Side-chain substitutions in a minibinder for a RelE/ParE family toxin

Target, a type II toxin-antitoxin system RelE/ParE family toxin from Aromatoleum: MTPTQRASVAATPHFAACLEEAKAFFVEQDETTADERFRVLRAELREMTETLGWAPAGGRPARFFAGRSVQARIRARKVQALADEAGLPHLREYVLKNHVVLYANSSDRVVLLAIRHQRQLSYVI

Starting binder, 64 residues: MDENMTFLEKFKVYIKENGVSSEELKAVIFEYGNEISEKQKDLSASEAQEAFIKEALEKLKANQ

Modelled complex:
Amino acid sequence: MTPTQRASVAATPHFAACLEEAKAFFVEQDETTADERFRVLRAELREMTETLGWAPAGGRPARFFAGRSVQARIRARKVQALADEAGLPHLREYVLKNHVVLYANSSDRVVLLAIRHQRQLSYVI
Amino acid sequence: MDENMTFLEKFKVYIKENGVSSEELKAVIFEYGNEISEKQKDLSASEAQEAFIKEALEKLKANQ
């Protein structure tokens, strides 16, 4: 029997702040459904965390300069600084049903950096 | 494959359709994932996830 290896998965304070902003946005859109929408998002994040444990490279490489805008390049620098602070060489995105999670990884570590709704233009960094 | 599917949902489809061990494919993904993902940097998120799992399957078969 081959033992299962797993990466550690942690979140930054910035990711936690992004998650609170996502809840606030649900309330702003429709306060009567916000709690349920947030519960569903948290369930997706739990599943993602489990998956990233055995597939830390499962997200796609982040492509911040594909749009070539000045704002995209500024955000790419900020995200690279966050990854450098975490000491992790790979920047990736994990796609959820209505959100995208930005994270950094090594072979055995995952650090969640930010989350955005798919309709948002960019992460709040 | 549905572009709205998550990585895990796609993974489950691929192991079922190919009749491979979930644990063995997970081990390949864990060991070789960073190498495999470098091949997908120019693809959309959905295309990259599918290509990733397909490459991992090829790696598993080559190792057998």

The site centers on the target's helical W54 and the loop that follows, from A55 to R63. Around these lie target E47 and T51, the stretch from Q5 to A7, and strand residues including H90, R92, V95 and N105. The binder approaches with three helices and their loops. All structures and binding outcomes here come from computation, not experiment.

Substitutions always refer to the binder. Each mutant is compared with the parent sequence, the best design up to that point.

1. For binding to the target, the combination L8K, K26F, E38H and A48D is predicted to be very harmful. In the parent, binder L8 rests against target E47 and K26 against target W54, while the other two positions only graze the site. The mutant has no reliable pose, so the damage cannot be traced to one contact.

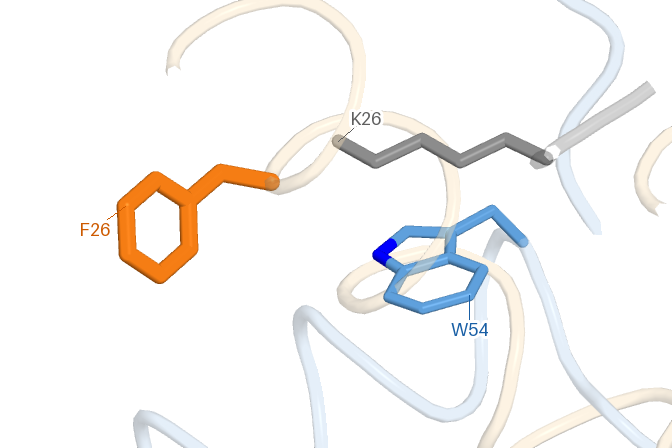
K26F near target W54, overlaid on the parent pose, with the old side chain gray, the new one orange and target residues blue. Only one of the repeated predictions is pictured each time, with dashes for its possible hydrogen bonds; the description keeps to bonds found in a majority of the models.

2. Predicted affinity after N4Q, F11Q, N34G and E38A stands far below that of the parent sequence. Glutamine replaces a ring that lies against target W54, and glycine removes the amide that hydrogen-bonds to target R92 and N105. Either loss could matter, but no dependable complex emerges to distinguish them.

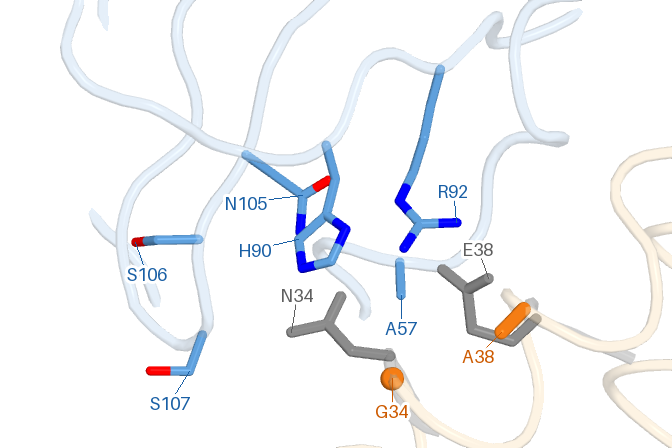
N34G and E38A on the parent pose, near target H90, R92 and N105.

3. In terms of modelled binding, F7P, L8Q, F30L and F52Y make the binder far inferior to the parent, with no settled pose. Binder F7 covers target T51, W54, A55, G58 and Y94, while F30 spans target Q5 to A7, W54 and P56. Both broad contacts lose their rings at once, and proline may also distort the first helix.

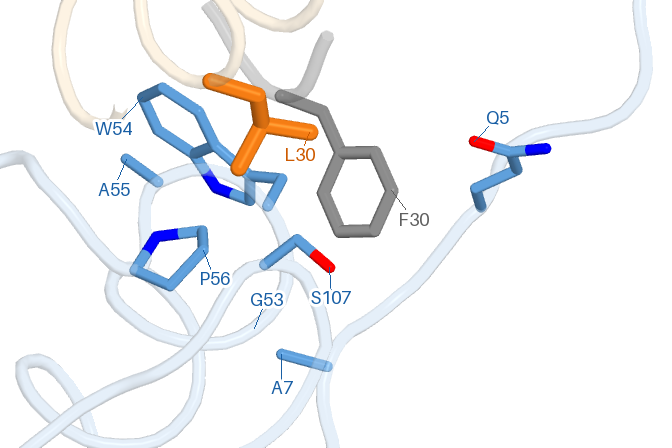
F30L on the parent pose, among target Q5, A7, W54 and P56.

4. L8P, E9Q, F30Y and F52K leave a much weaker binder in the prediction, one that cannot be placed reliably. Glutamine cannot keep the salt bridge from binder E9 to target K97. Lysine puts a charge where F52 meets nonpolar target A57, and proline again enters a helix, so there are several plausible causes.

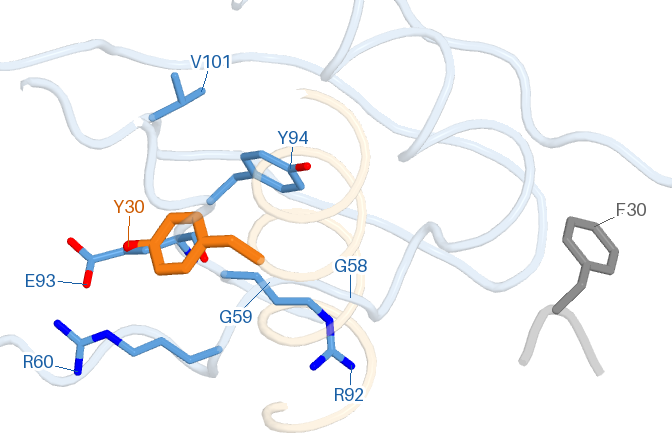
F30Y on the parent pose, with target G58, R60, R92 and Y94.

5. The pair K26Y and F30H is computed to be severely harmful to binding. Both original side chains lie against target W54. Histidine is smaller and more polar than phenylalanine, and tyrosine is bulkier than lysine, so either may disturb the fit around the tryptophan. The pose is too uncertain to confirm this.

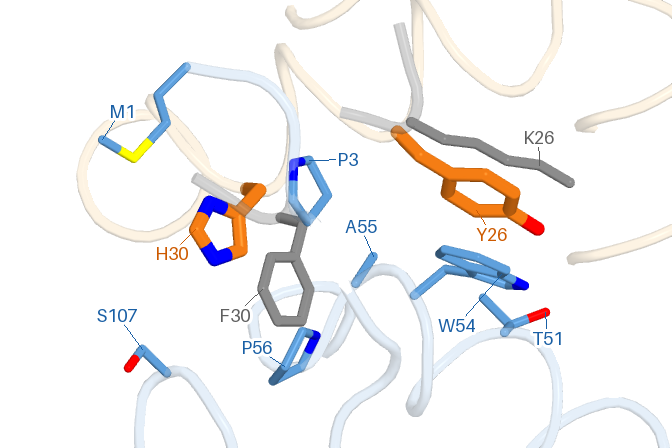
F30H and K26Y with target T51, W54, A55 and P56.

6. After N4L and F52L, expected affinity falls far below the parent's, and no trustworthy pose remains. Binder N4 only brushes target K97, whereas F52 sits against target A57. That makes the lost ring the likelier cause, suggesting that hydrophobicity alone may be insufficient at 52, although neither substitution is tested separately.

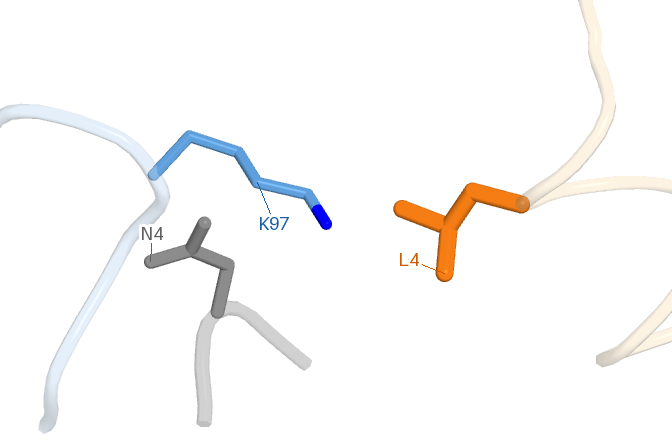
N4L on the parent pose, beside target K97.

7. F11Y, F30I, G33V and L43W presumably make the binder much inferior to the parent, as the model finds no convincing complex. Isoleucine lacks the flat face of binder F30, and valine adds bulk where G33 approaches target A57. Binder L43 bonds to target R63 through the backbone, so a larger side chain offers no obvious gain.

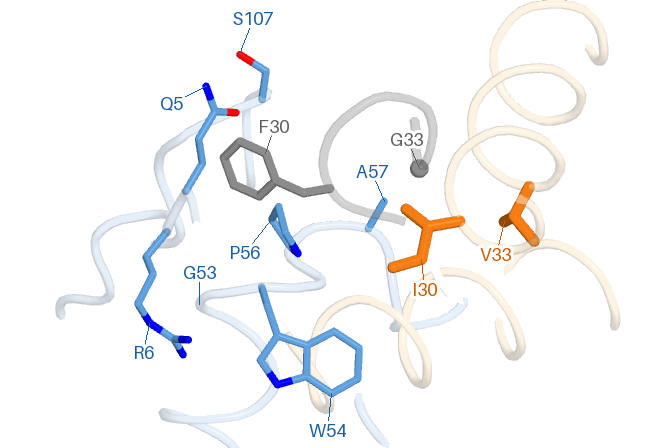
F30I and G33V on the parent pose, near target W54, P56 and A57.

8. L8K, V13A, I29F and S46E yield a binder predicted to be weaker. Binder K8 still lies against target E47 and adds a salt bridge to target E50, and F29 keeps the contacts with target W54 and A55. Positions 13 and 46 make no lasting contact. New hydrogen bonds appear elsewhere, though binder F7 loses target Y94. These changes do not readily explain the decline: added polar contacts need not improve a design.

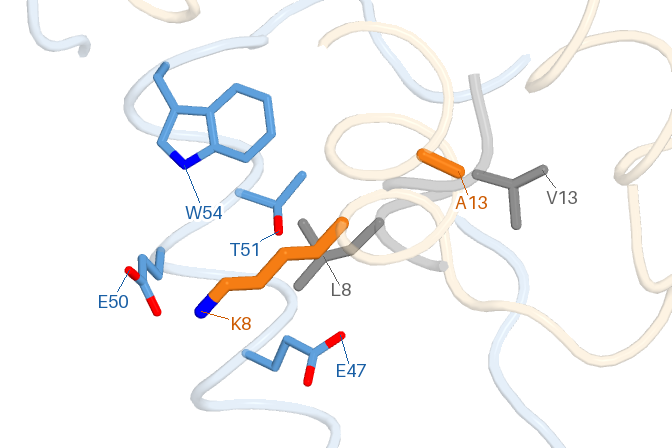
L8K and V13A with target E47, E50, T51 and W54.

9. For predicted binding, T6R with D42S is highly detrimental. Binder T6 lightly touches target E47 and V95, and D42 makes a backbone hydrogen bond to target R63. Arginine could in principle pair with the glutamate, but no credible pose forms, and the old contacts do not explain so large a loss.

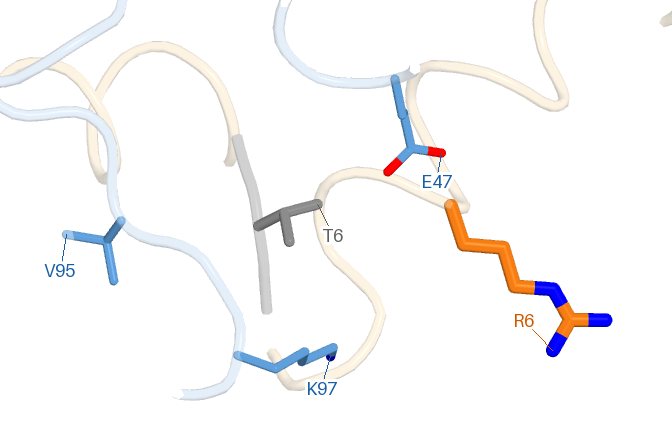
T6R on the parent pose, near target E47, V95 and K97.

10. Modelled affinity after F11M and K41A stands well below that of the parent sequence. Methionine still reaches target W54, A41 settles against target P61, and binder A45 gains target V95. However, binder L43 loses its backbone bond to target R63. That loss may contribute, or a flexible methionine may cover tryptophan less well than a ring does.

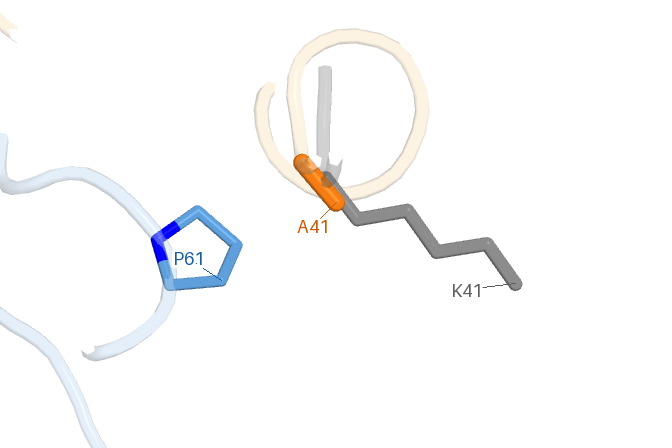
K41A beside target P61.

11. In terms of binding the target, T6S, F11Y, E38D and A45P are predicted to make the binder superior to the parent. Binder S6 turns a glancing contact into a hydrogen bond with target E47, and Y11 keeps a ring on target W54. Where E38 only grazed target H90, the shorter D38 forms a salt bridge with target R92. P45 retains target R60 and adds nonpolar contact with V95. Elsewhere, binder F30 gains target D108 and S37 gains A57, while F7 loses A55 and Y94. No substitution earns the credit alone, and all four pass into the new parent sequence.

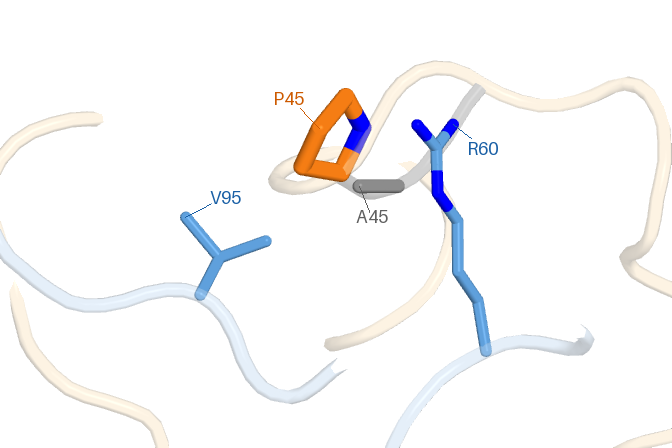
A45P with target R60 and V95.

12. S37L and F52W leave the binder far weaker by prediction, without a reliable pose. Binder S37 hydrogen-bonds to target R92 and the backbone of A57 and G59, and F52 lies on target A57 and G58. Both replacements are larger, so crowding against this loop is a reasonable inference.

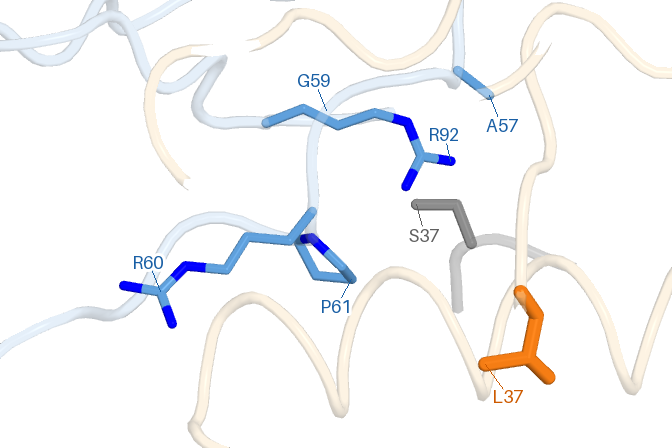
S37L on the parent pose, near target A57, G59 and R92.

13. Together, S6V, N34H, D38R and F52A are expected to harm binding greatly. Valine lacks the hydroxyl that bonds to target E47, and alanine strips the ring from target A57 and G58. Binder N34 and D38 both engage target R92, which would now face a histidine and a like-charged arginine. No clear pose separates these effects.

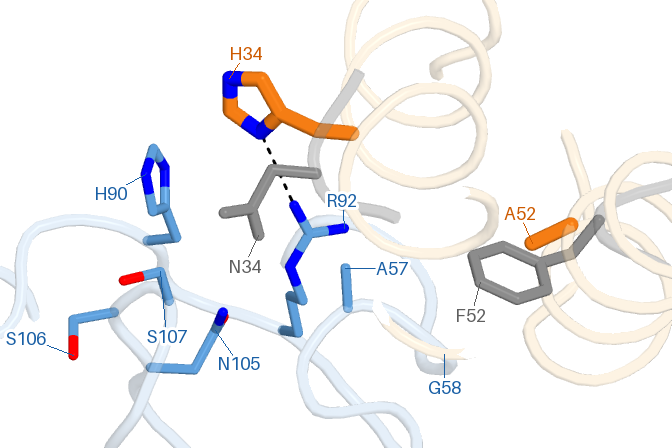
N34H and F52A with target A57, G58, R92 and N105.

14. Computed affinity after D38E and A48S stands below the parent's. Position 48 only skims target R60 before and after. E38 keeps the negative charge, yet loses the salt bridge to target R92 and merely grazes H90. Binder S6 also loses its bond to target E47, and S37 its hold on A57. The carboxylate's reach probably matters as well as its charge.

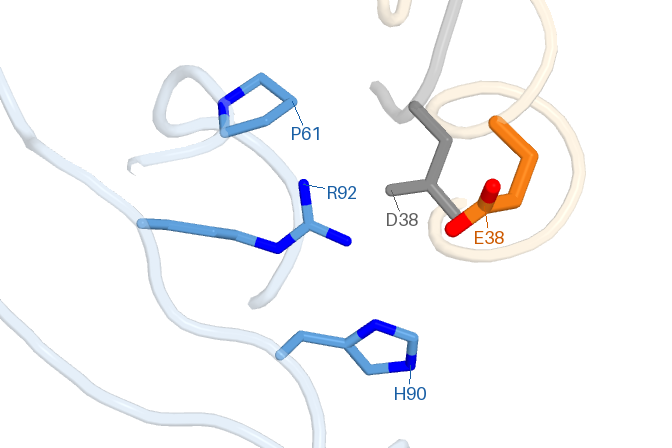
D38E with target P61, H90 and R92.

15. S6K and D38P make the modelled binder greatly inferior to the parent. K6 forms a salt bridge with target E47, but P38 gives up the one with target R92 and only brushes P61. Binder S37 and L43 also lose contacts along the target loop. Proline may disturb the second helix, and the new charge pair evidently does not compensate.

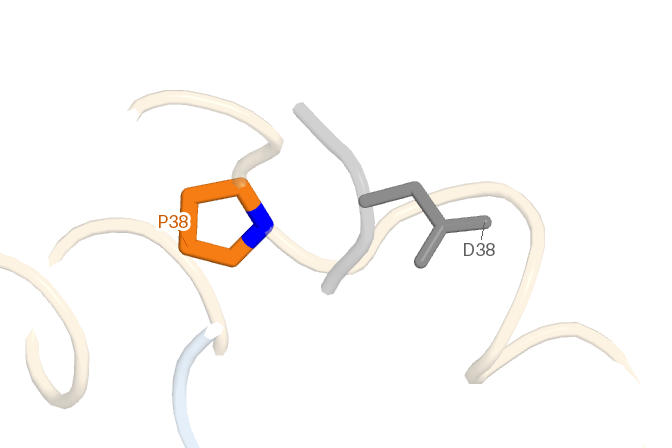
D38P, with the old binder overlaid on the new pose.

16. S6A and D42R produce a much weaker predicted binder, and the pose shifts. Alanine cannot hydrogen-bond to target E47 through its side chain, and R42 loses the backbone bond to target R63, perhaps through repulsion between the arginines. Binder F7 regains target A55 and Y94, but F30 loses D108 and S37 loses A57.

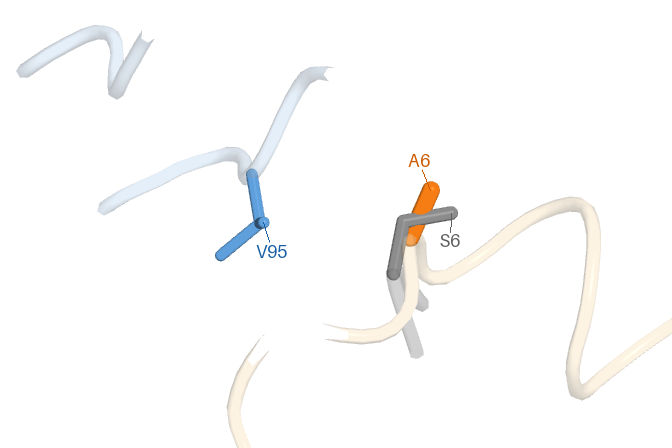
S6A near target V95, with the old binder overlaid on the new pose.

17. For binding to the target, S37G with S46H is predicted to be beneficial. Glycine gives up the serine's hydrogen bonds and only lightly touches target A57, P61 and R92. H46 just reaches target V95, where serine had no steady contact. The contacts do not explain the gain, though glycine may give the target loop more room. Both substitutions enter the parent sequence.

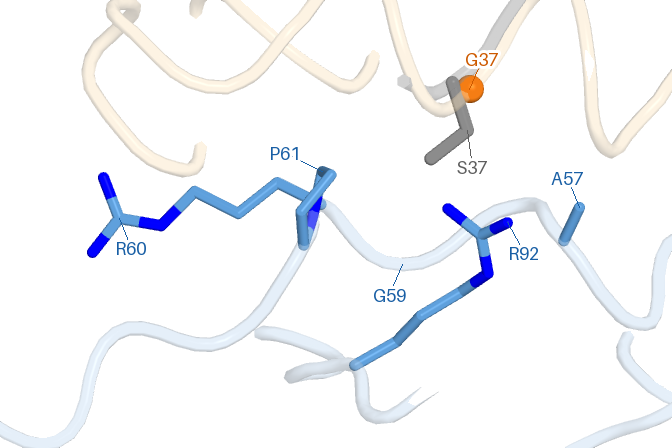
S37G with target A57, G59, P61 and R92.

18. Expected affinity after S6T, L8K, Y11L and P45A lies far below that of the parent sequence. T6 preserves the bond to target E47, but K8 now barely reaches target E47 and E50. L11 meets target W54 without a ring, A45 keeps target V95 but loses R60, and binder F7 loses target G58. Poorer packing in several places may add up.

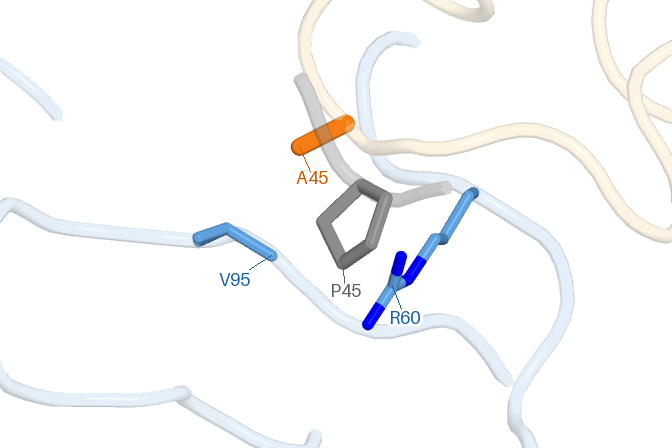
P45A with target R60 and V95.

19. G33M, N34L, G37Y and L43W presumably make the binder far inferior to the parent, since no secure pose is predicted. Large side chains replace two glycines close to target A57, and leucine cannot reproduce binder N34's hydrogen bonds to target R92 and N105. Crowding and lost polar partners are both plausible causes.

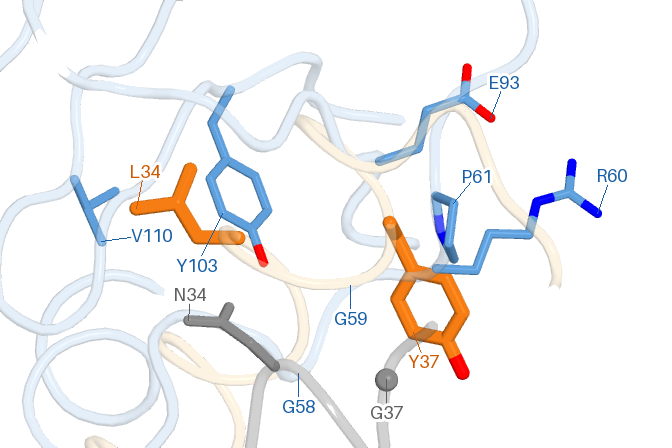
N34L and G37Y on the parent pose, near target G59, R60 and P61.

The best design is mutant 17, which carries T6S, F11Y, S37G, E38D, A45P and S46H. It is predicted to bind far better than the starting binder, with a confidently modelled interface.

Final sequence: MDENMSFLEKYKVYIKENGVSSEELKAVIFEYGNEIGDKQKDLSPHEAQEAFIKEALEKLKANQ

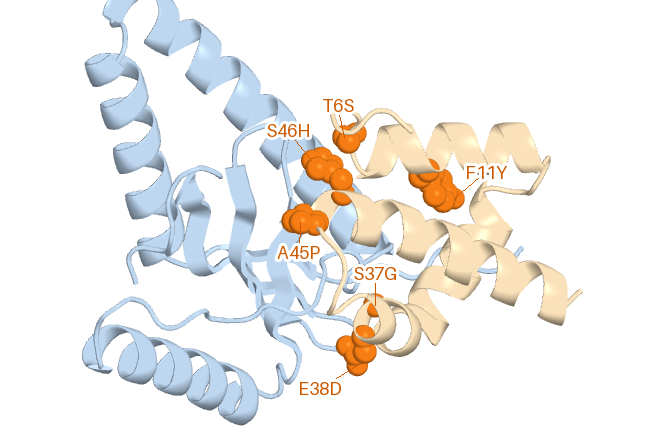
The final complex, with the target pale blue, the binder pale orange and side chains that differ from the start as orange spheres.

Every mutant combines substitutions, so preferences at single positions remain inferences. The predictions favor a nonpolar patch around target W54, built from binder F7, F30 and an aromatic ring at 11, with I29 and K26 alongside. They also favor F52 against target A57 and G58. Every mutant that replaces F30 or F52 fares much worse, even when the replacement is another ring.

Around that patch, the predictions favor short polar side chains: serine at 6 for target E47, with L8 packed alongside, asparagine at 34 for target R92 and N105, and aspartate at 38 for target R92. Near the target loop they favor glycine at 33 and 37, and proline at 45 against target R60 and V95. The changes to avoid are bulk against that loop, proline at 7, 8 or 38, loss of the aromatic contacts, and positive charges added at 6, 8, 38 or 42, even where a new salt bridge looks available.